Mutations in a minibinder against a bacterial beta-propeller

The target is a bacterial six-bladed beta-propeller protein, and its sequence here may cover only part of it.

Target sequence: MREGNAIYQVDIEGNQLQRIAGTGEQGYTGDGGLAINCTFNGPKGIAYSRQDHCLYIVDTENHIIRRMSLATGIIDTVLGNGERGDGPDGDPLNCMTDRPHGVCVHEGIVYVTDSESHRVRAISGLM

Starting binder, 64 residues: MISFKLRRLTEDEEERVLAENDDFMIVDEDTVIYELETDDGDIYYFMAAKSDSTGYMIEIGKED

The starting design lays its fourth strand alongside the target's N-terminal segment, making backbone hydrogen bonds to target G4, A6, Y8, V10 and I12. From this strand, binder Y56 and I58 reach into a largely hydrophobic surface. Binder F4 and L36 rest against target L17, while the loop carrying binder M25 meets the target around C104.

All structures and outcomes here are computed rather than measured, with each effect reflecting how a predicted interface is rated. Each design is made from the best design so far and compared with it.

1. Claim: the M47P+S53G+G61E variant and the starting design are predicted to bind the target about equally. True or false? Prediction: False; the variant binds far better. Binder E61 gains a salt bridge and a backbone hydrogen bond with target R2, plausibly securing the strand's end. Binder G53 keeps the backbone bond to target I12 but gives up contact with E13, and binder P47 only grazes target I46. This comparison cannot divide the credit. All three mutations are carried forward.

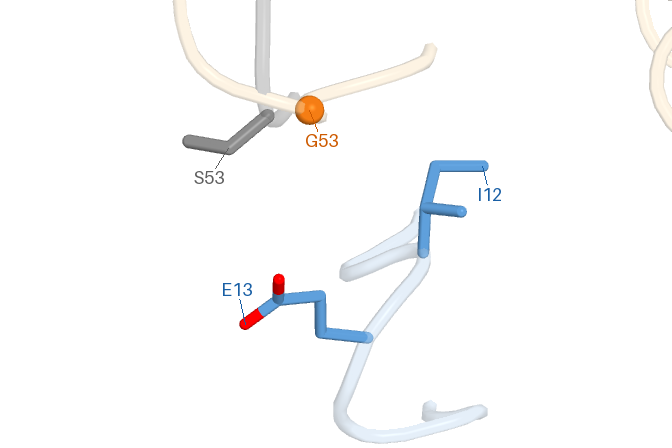
Binder S53G beside target I12 and E13, with the old side chain gray, the new one orange and target residues blue. Dashes in these pictures mark polar contacts in a single prediction; the description keeps to bonds found in a majority of the models.

2. Is F4E predicted to make the binder less effective at binding the target? Prediction: Yes, far less effective. The binder's phenylalanine lies against target N15 and L17, whereas glutamate finds no lasting partner. A charged group is probably a poor substitute for a ring covering leucine.

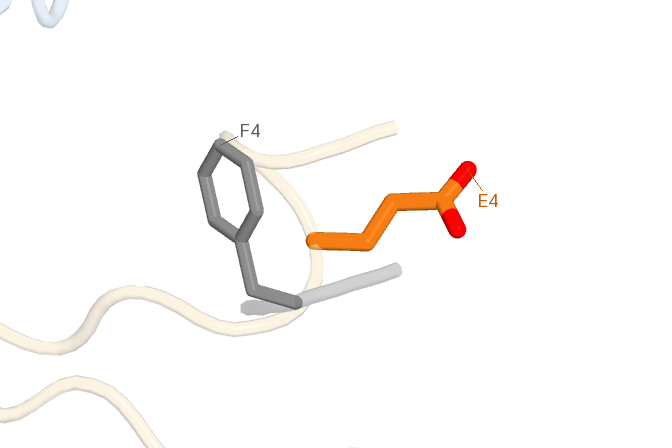
Binder F4E, with the old binder laid onto the new pose and no target residue close enough to draw.

3. Is E59A+E61G+K62E expected to increase the binder's affinity for the target? Prediction: No; a large decrease is expected. Binder position 59 loses its backbone bonds to target G4 and A6, and position 61 releases target R2. The binder shifts, with its G61 bonding to target P43 and its E62 to target N5. These new bonds apparently cannot replace the original strand pairing.

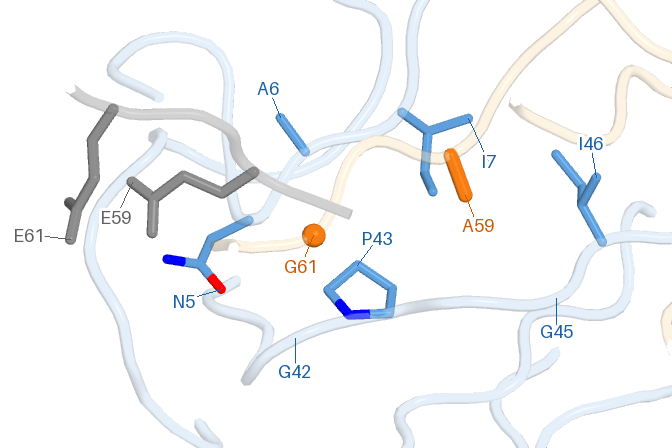
Binder E59A+E61G near target N5, A6, I7 and P43, with the old binder laid onto the new pose.

4. Would swapping the best design so far for T54V+Y56H+E59V improve predicted binding? Prediction: No, a large setback. The variant cannot be placed reliably on the target, so its contacts are unknown. Histidine may fill the space of binder Y56 poorly, and valine cannot reproduce the side-chain hydrogen bond from binder E59 to the backbone of target N5.

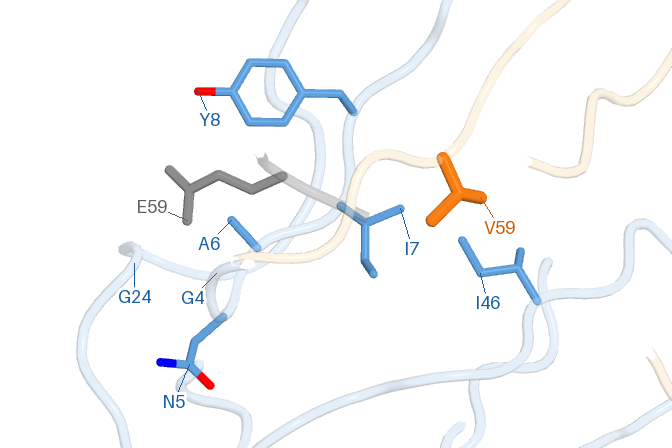
Binder E59V near target G4, N5, A6 and Y8, with the variant laid onto the earlier pose.

5. Claim: the Y56N variant and the best design so far have about equal predicted affinity. True or false? Prediction: False; the variant binds far worse. Binder Y56 nestles among target Q9, I20, I46, Y48, L55 and L70, and with asparagine no dependable pose emerges. This mostly nonpolar pocket seems to need a large hydrophobic occupant.

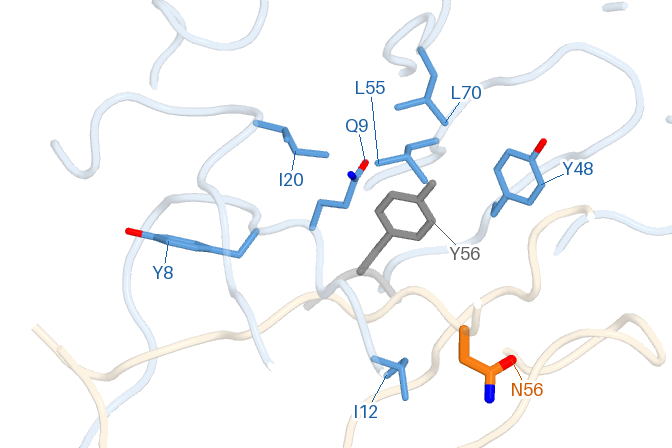
Binder Y56N near target I20, Y48, L55 and L70, with the variant laid onto the earlier pose.

6. Does G53S render the binder less effective in modelled binding? Prediction: Yes, far less effective. Restoring serine keeps the backbone bond to target I12 and regains contact with E13. Elsewhere, binder D30 loses its salt bridge to target R50, and binder I2 and T38 leave target M1. This reversal isolates glycine as a contributor to design 1, perhaps because it lets the whole binder settle more favorably.

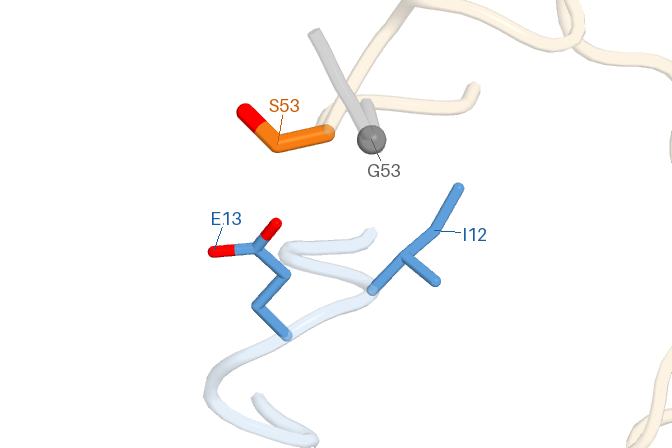
Binder G53S beside target I12 and E13.

7. Is F24Y+G55N+I60P expected to raise affinity for the target? Prediction: No; a large decrease is expected. Beforehand, binder F24 has no regular contact, G55 pairs with target V10, and binder I60 touches target M1. The variant's placement is uncertain. Asparagine could crowd the paired strand and proline could distort it, but neither is tested alone.

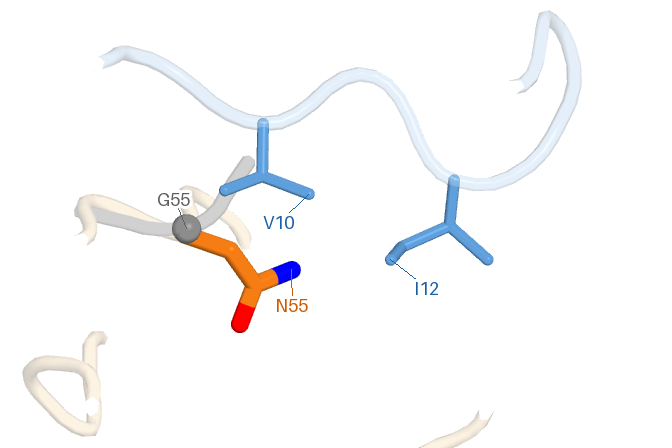
Binder G55N beside target V10 and I12.

8. Would replacing the best design so far with the A49S variant improve predicted binding? Prediction: Yes, an improvement. Alanine makes no persistent contact, while the serine hydroxyl hydrogen-bonds to target R50, plausibly a good match for that polar side chain. Binder D22 also gains contact with target H101 and a backbone bond to G102, although binder Y56 loses touch with target L70. A49S is carried forward.

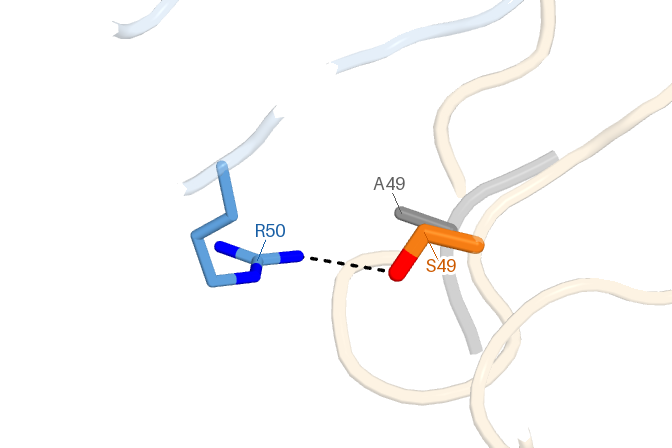
Binder A49S beside target R50.

9. Claim: D22P+G53S+E61D leaves predicted binding about equal to that of the best design so far. True or false? Prediction: False; the variant binds far worse. Binder P22 lets go of target H101 and G102. The shorter binder D61 still touches target R2, but without the salt bridge or backbone bond. Binder S53 adds a hydrogen bond to target E13, yet serine was already unfavorable there, so all three mutations may contribute.

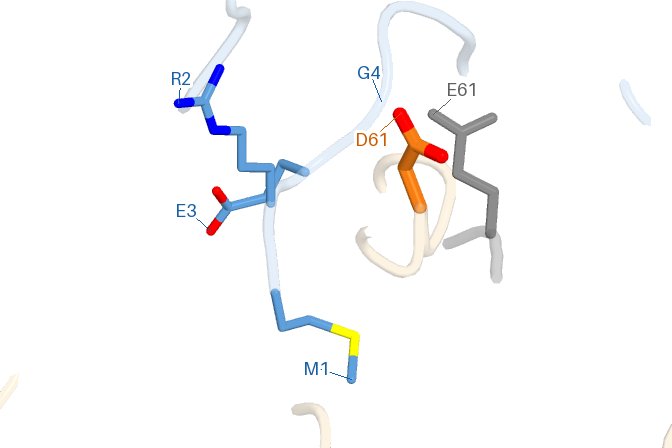
Binder E61D near target M1, R2, E3 and G4.

10. Is Y44P predicted to leave the binder less effective against the target? Prediction: Yes, far less effective. Binder Y44, on the third strand, lies against target M1 and E3 and hydrogen-bonds to the backbone of M1 and R2. The variant has no trustworthy pose. Proline removes both the ring and a backbone NH, so it may damage the binder's own sheet as well as the interface.

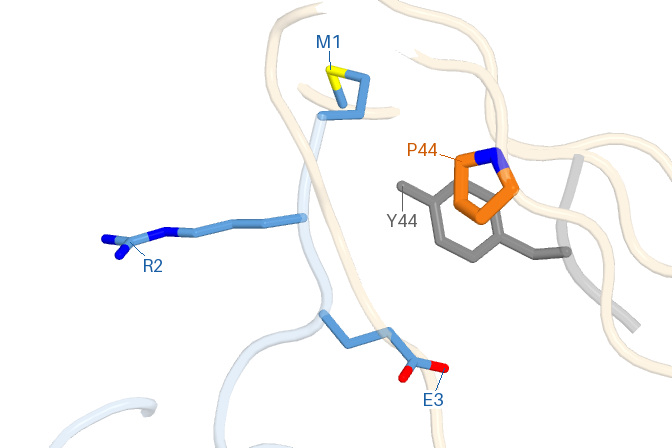
Binder Y44P near target M1, R2 and E3, with the variant laid onto the earlier pose.

11. Is D12E+Y56F+M57P expected to strengthen binding? Prediction: No; a large decrease in affinity is expected. No clear bound arrangement emerges. Binder D12 sits in the helix without a regular target partner, and Y56F keeps an aromatic ring. M57P is the likeliest cause, though unproven, since binder M57 pairs with the backbone of target Y8 and proline cannot donate a hydrogen bond.

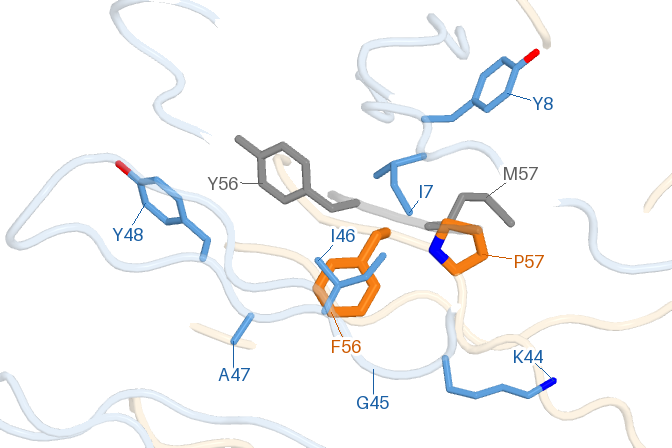
Binder Y56F+M57P near target I7, Y8, I46 and Y48, with the variant laid onto the earlier pose.

12. Would trading the best design so far for the D42S variant improve predicted binding? Prediction: No, it is a lateral change. On the binder's third strand, serine still touches target M1 but lacks the aspartate's hydrogen bond to its backbone. That bond appears dispensable, and the mutation is not kept.

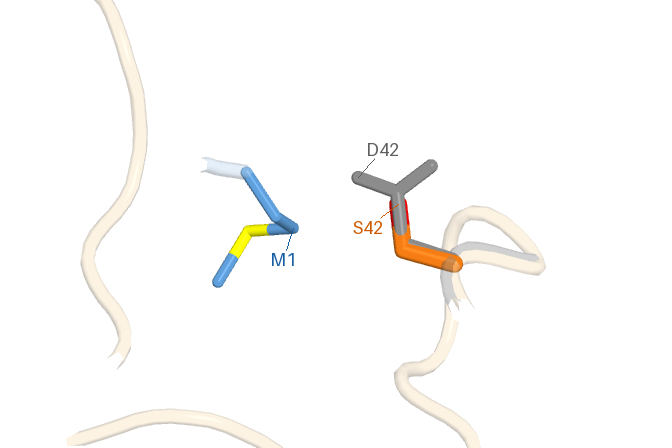
Binder D42S beside target M1.

13. Claim: the Y44W variant and the best design so far are expected to bind about equally. True or false? Prediction: True, about equally. Tryptophan gives up the tyrosine's hydrogen bonds but lies across target M1, R2 and E3. Taken with Y44P, this suggests that an aromatic residue suited to a strand matters more than the hydroxyl. Binder Y44 stays.

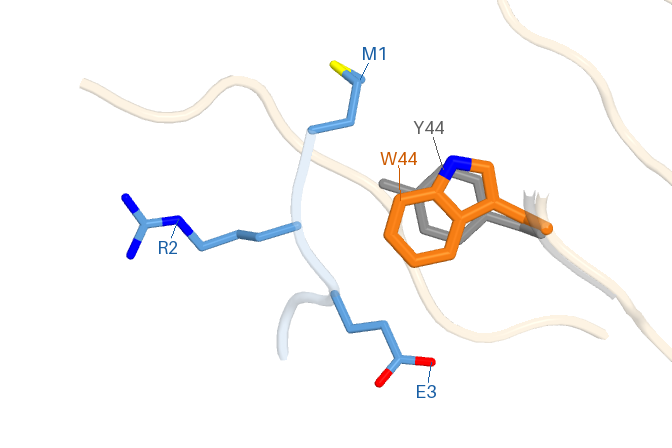
Binder Y44W beside target M1, R2 and E3.

14. Does Y56F+M57N+K62E make modelled binding less effective? Prediction: Yes, far less effective. The variant cannot be positioned with confidence. Asparagine replaces the nonpolar binder M57 that covers target V10, the charge reverses beside target M1, and binder Y56 loses its hydroxyl. Y56F also appears in design 11, but always with other mutations, so its own effect is unknown.

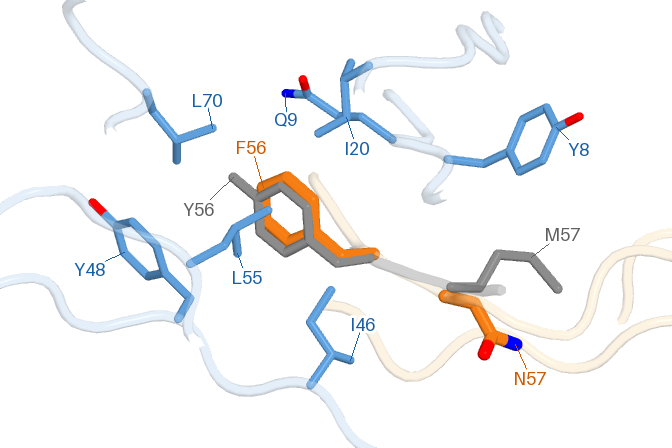
Binder Y56F+M57N near target Y8, Q9, I20, Y48 and L55.

15. Is L36K expected to increase affinity for the target? Prediction: No; a large decrease is expected. Binder L36, on the second strand, meets target L17, and lysine fails to maintain that contact. New contacts from binder I60 and E61 do not compensate. As with F4E, a charge seems ill suited to this hydrophobic patch.

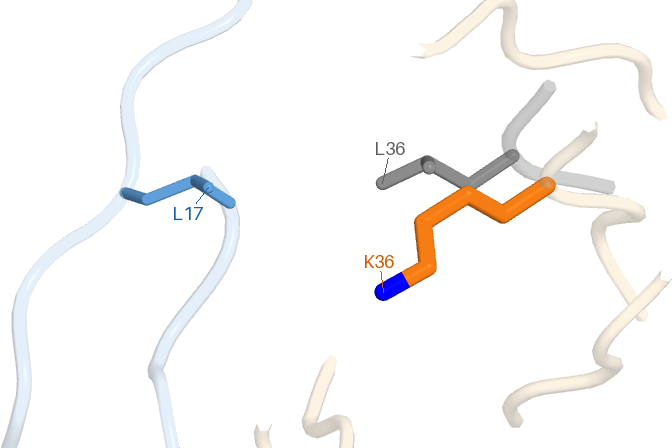
Binder L36K beside target L17.

16. Would moving from the best design so far to D22Q+T54L+G55Y improve predicted binding? Prediction: No, a large setback. Before mutation, binder D22 bonds to target G102, binder T54 touches target Q9, and binder G55 pairs with target V10. The new contacts cannot be read reliably. Together with design 7, this hints at limited room at position 55, without isolating it.

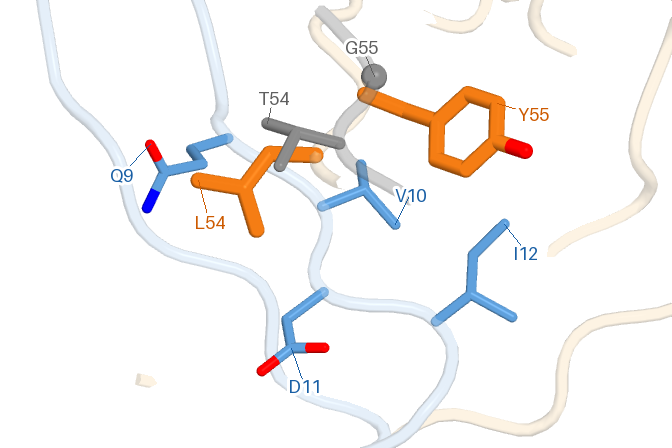
Binder T54L+G55Y near target Q9, V10, D11 and I12.

17. Claim: M25T+I33L+E61G roughly matches the best design so far in predicted affinity. True or false? Prediction: False; the variant binds worse. Binder M25 spans target G102, V103, C104, Y111 and T113, of which the shorter threonine reaches only C104. Binder G61 forfeits the salt bridge and backbone bond to target R2. Either loss could explain the decline, while binder position 33 stays out of regular contact.

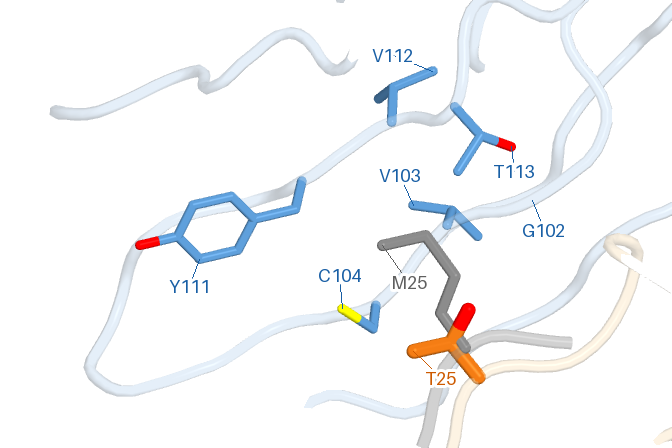
Binder M25T near target G102, V103, C104, Y111 and T113.

18. Is D22P+I58Y+K62R predicted to render the binder less effective? Prediction: Yes, far less effective. Binder P22 again loses target H101 and G102, and binder R62 disengages from target M1. Binder Y58 retains contact with target P43, K44 and I46 but not E3. Its bulk may disturb the fit, though the other losses could also be responsible.

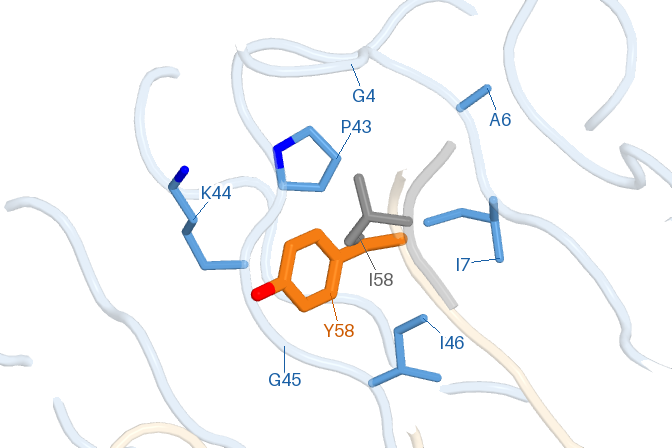
Binder I58Y near target I7, P43, K44 and I46.

The best design overall is design 8, which carries M47P+A49S+S53G+G61E. It has a confidently modelled interface and is predicted to bind far better than the starting design.

Final binder: MISFKLRRLTEDEEERVLAENDDFMIVDEDTVIYELETDDGDIYYFPASKSDGTGYMIEIEKED

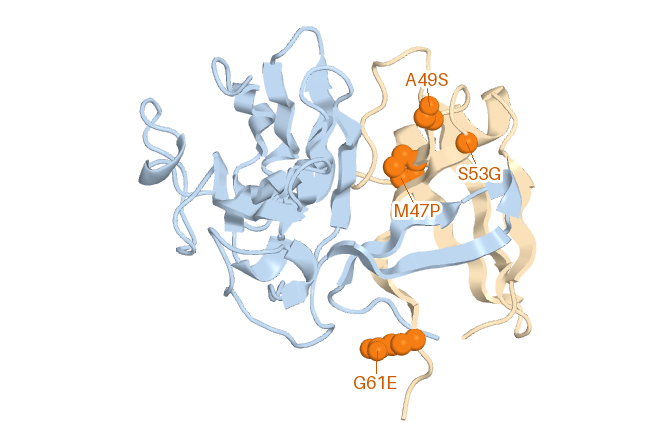
The final complex, with the target pale blue, the binder pale orange and side chains that differ from the start as orange spheres.

The predictions favor a binder whose fourth strand pairs with the target's backbone from R2 to I12. On that strand, single mutations support glycine at binder position 53 and a large hydrophobic side chain, here tyrosine, at 56. Combined mutations suggest, less firmly, keeping binder G55, nonpolar M57 and I58, and E59, along with a glutamate at 61 to reach target R2.

Around the strand, the predictions favor hydrophobic residues at binder positions 4 and 36 against target L17, and a small hydrogen-bonding serine at binder position 49 facing target R50. Binder position 44 accepts tyrosine or tryptophan, and 42 accepts aspartate or serine. Binder D22 and the long M25 appear useful near target G102 and C104, though neither is tested alone, and the contribution of binder P47 is unresolved.

The changes to avoid, on these predictions, are charges beside target L17, a small polar residue at binder position 56, serine at 53 and proline at 44. More tentatively, they also disfavor larger residues at binder position 55 and proline at 22, 57 or 60, where it may disrupt backbone pairing with the target.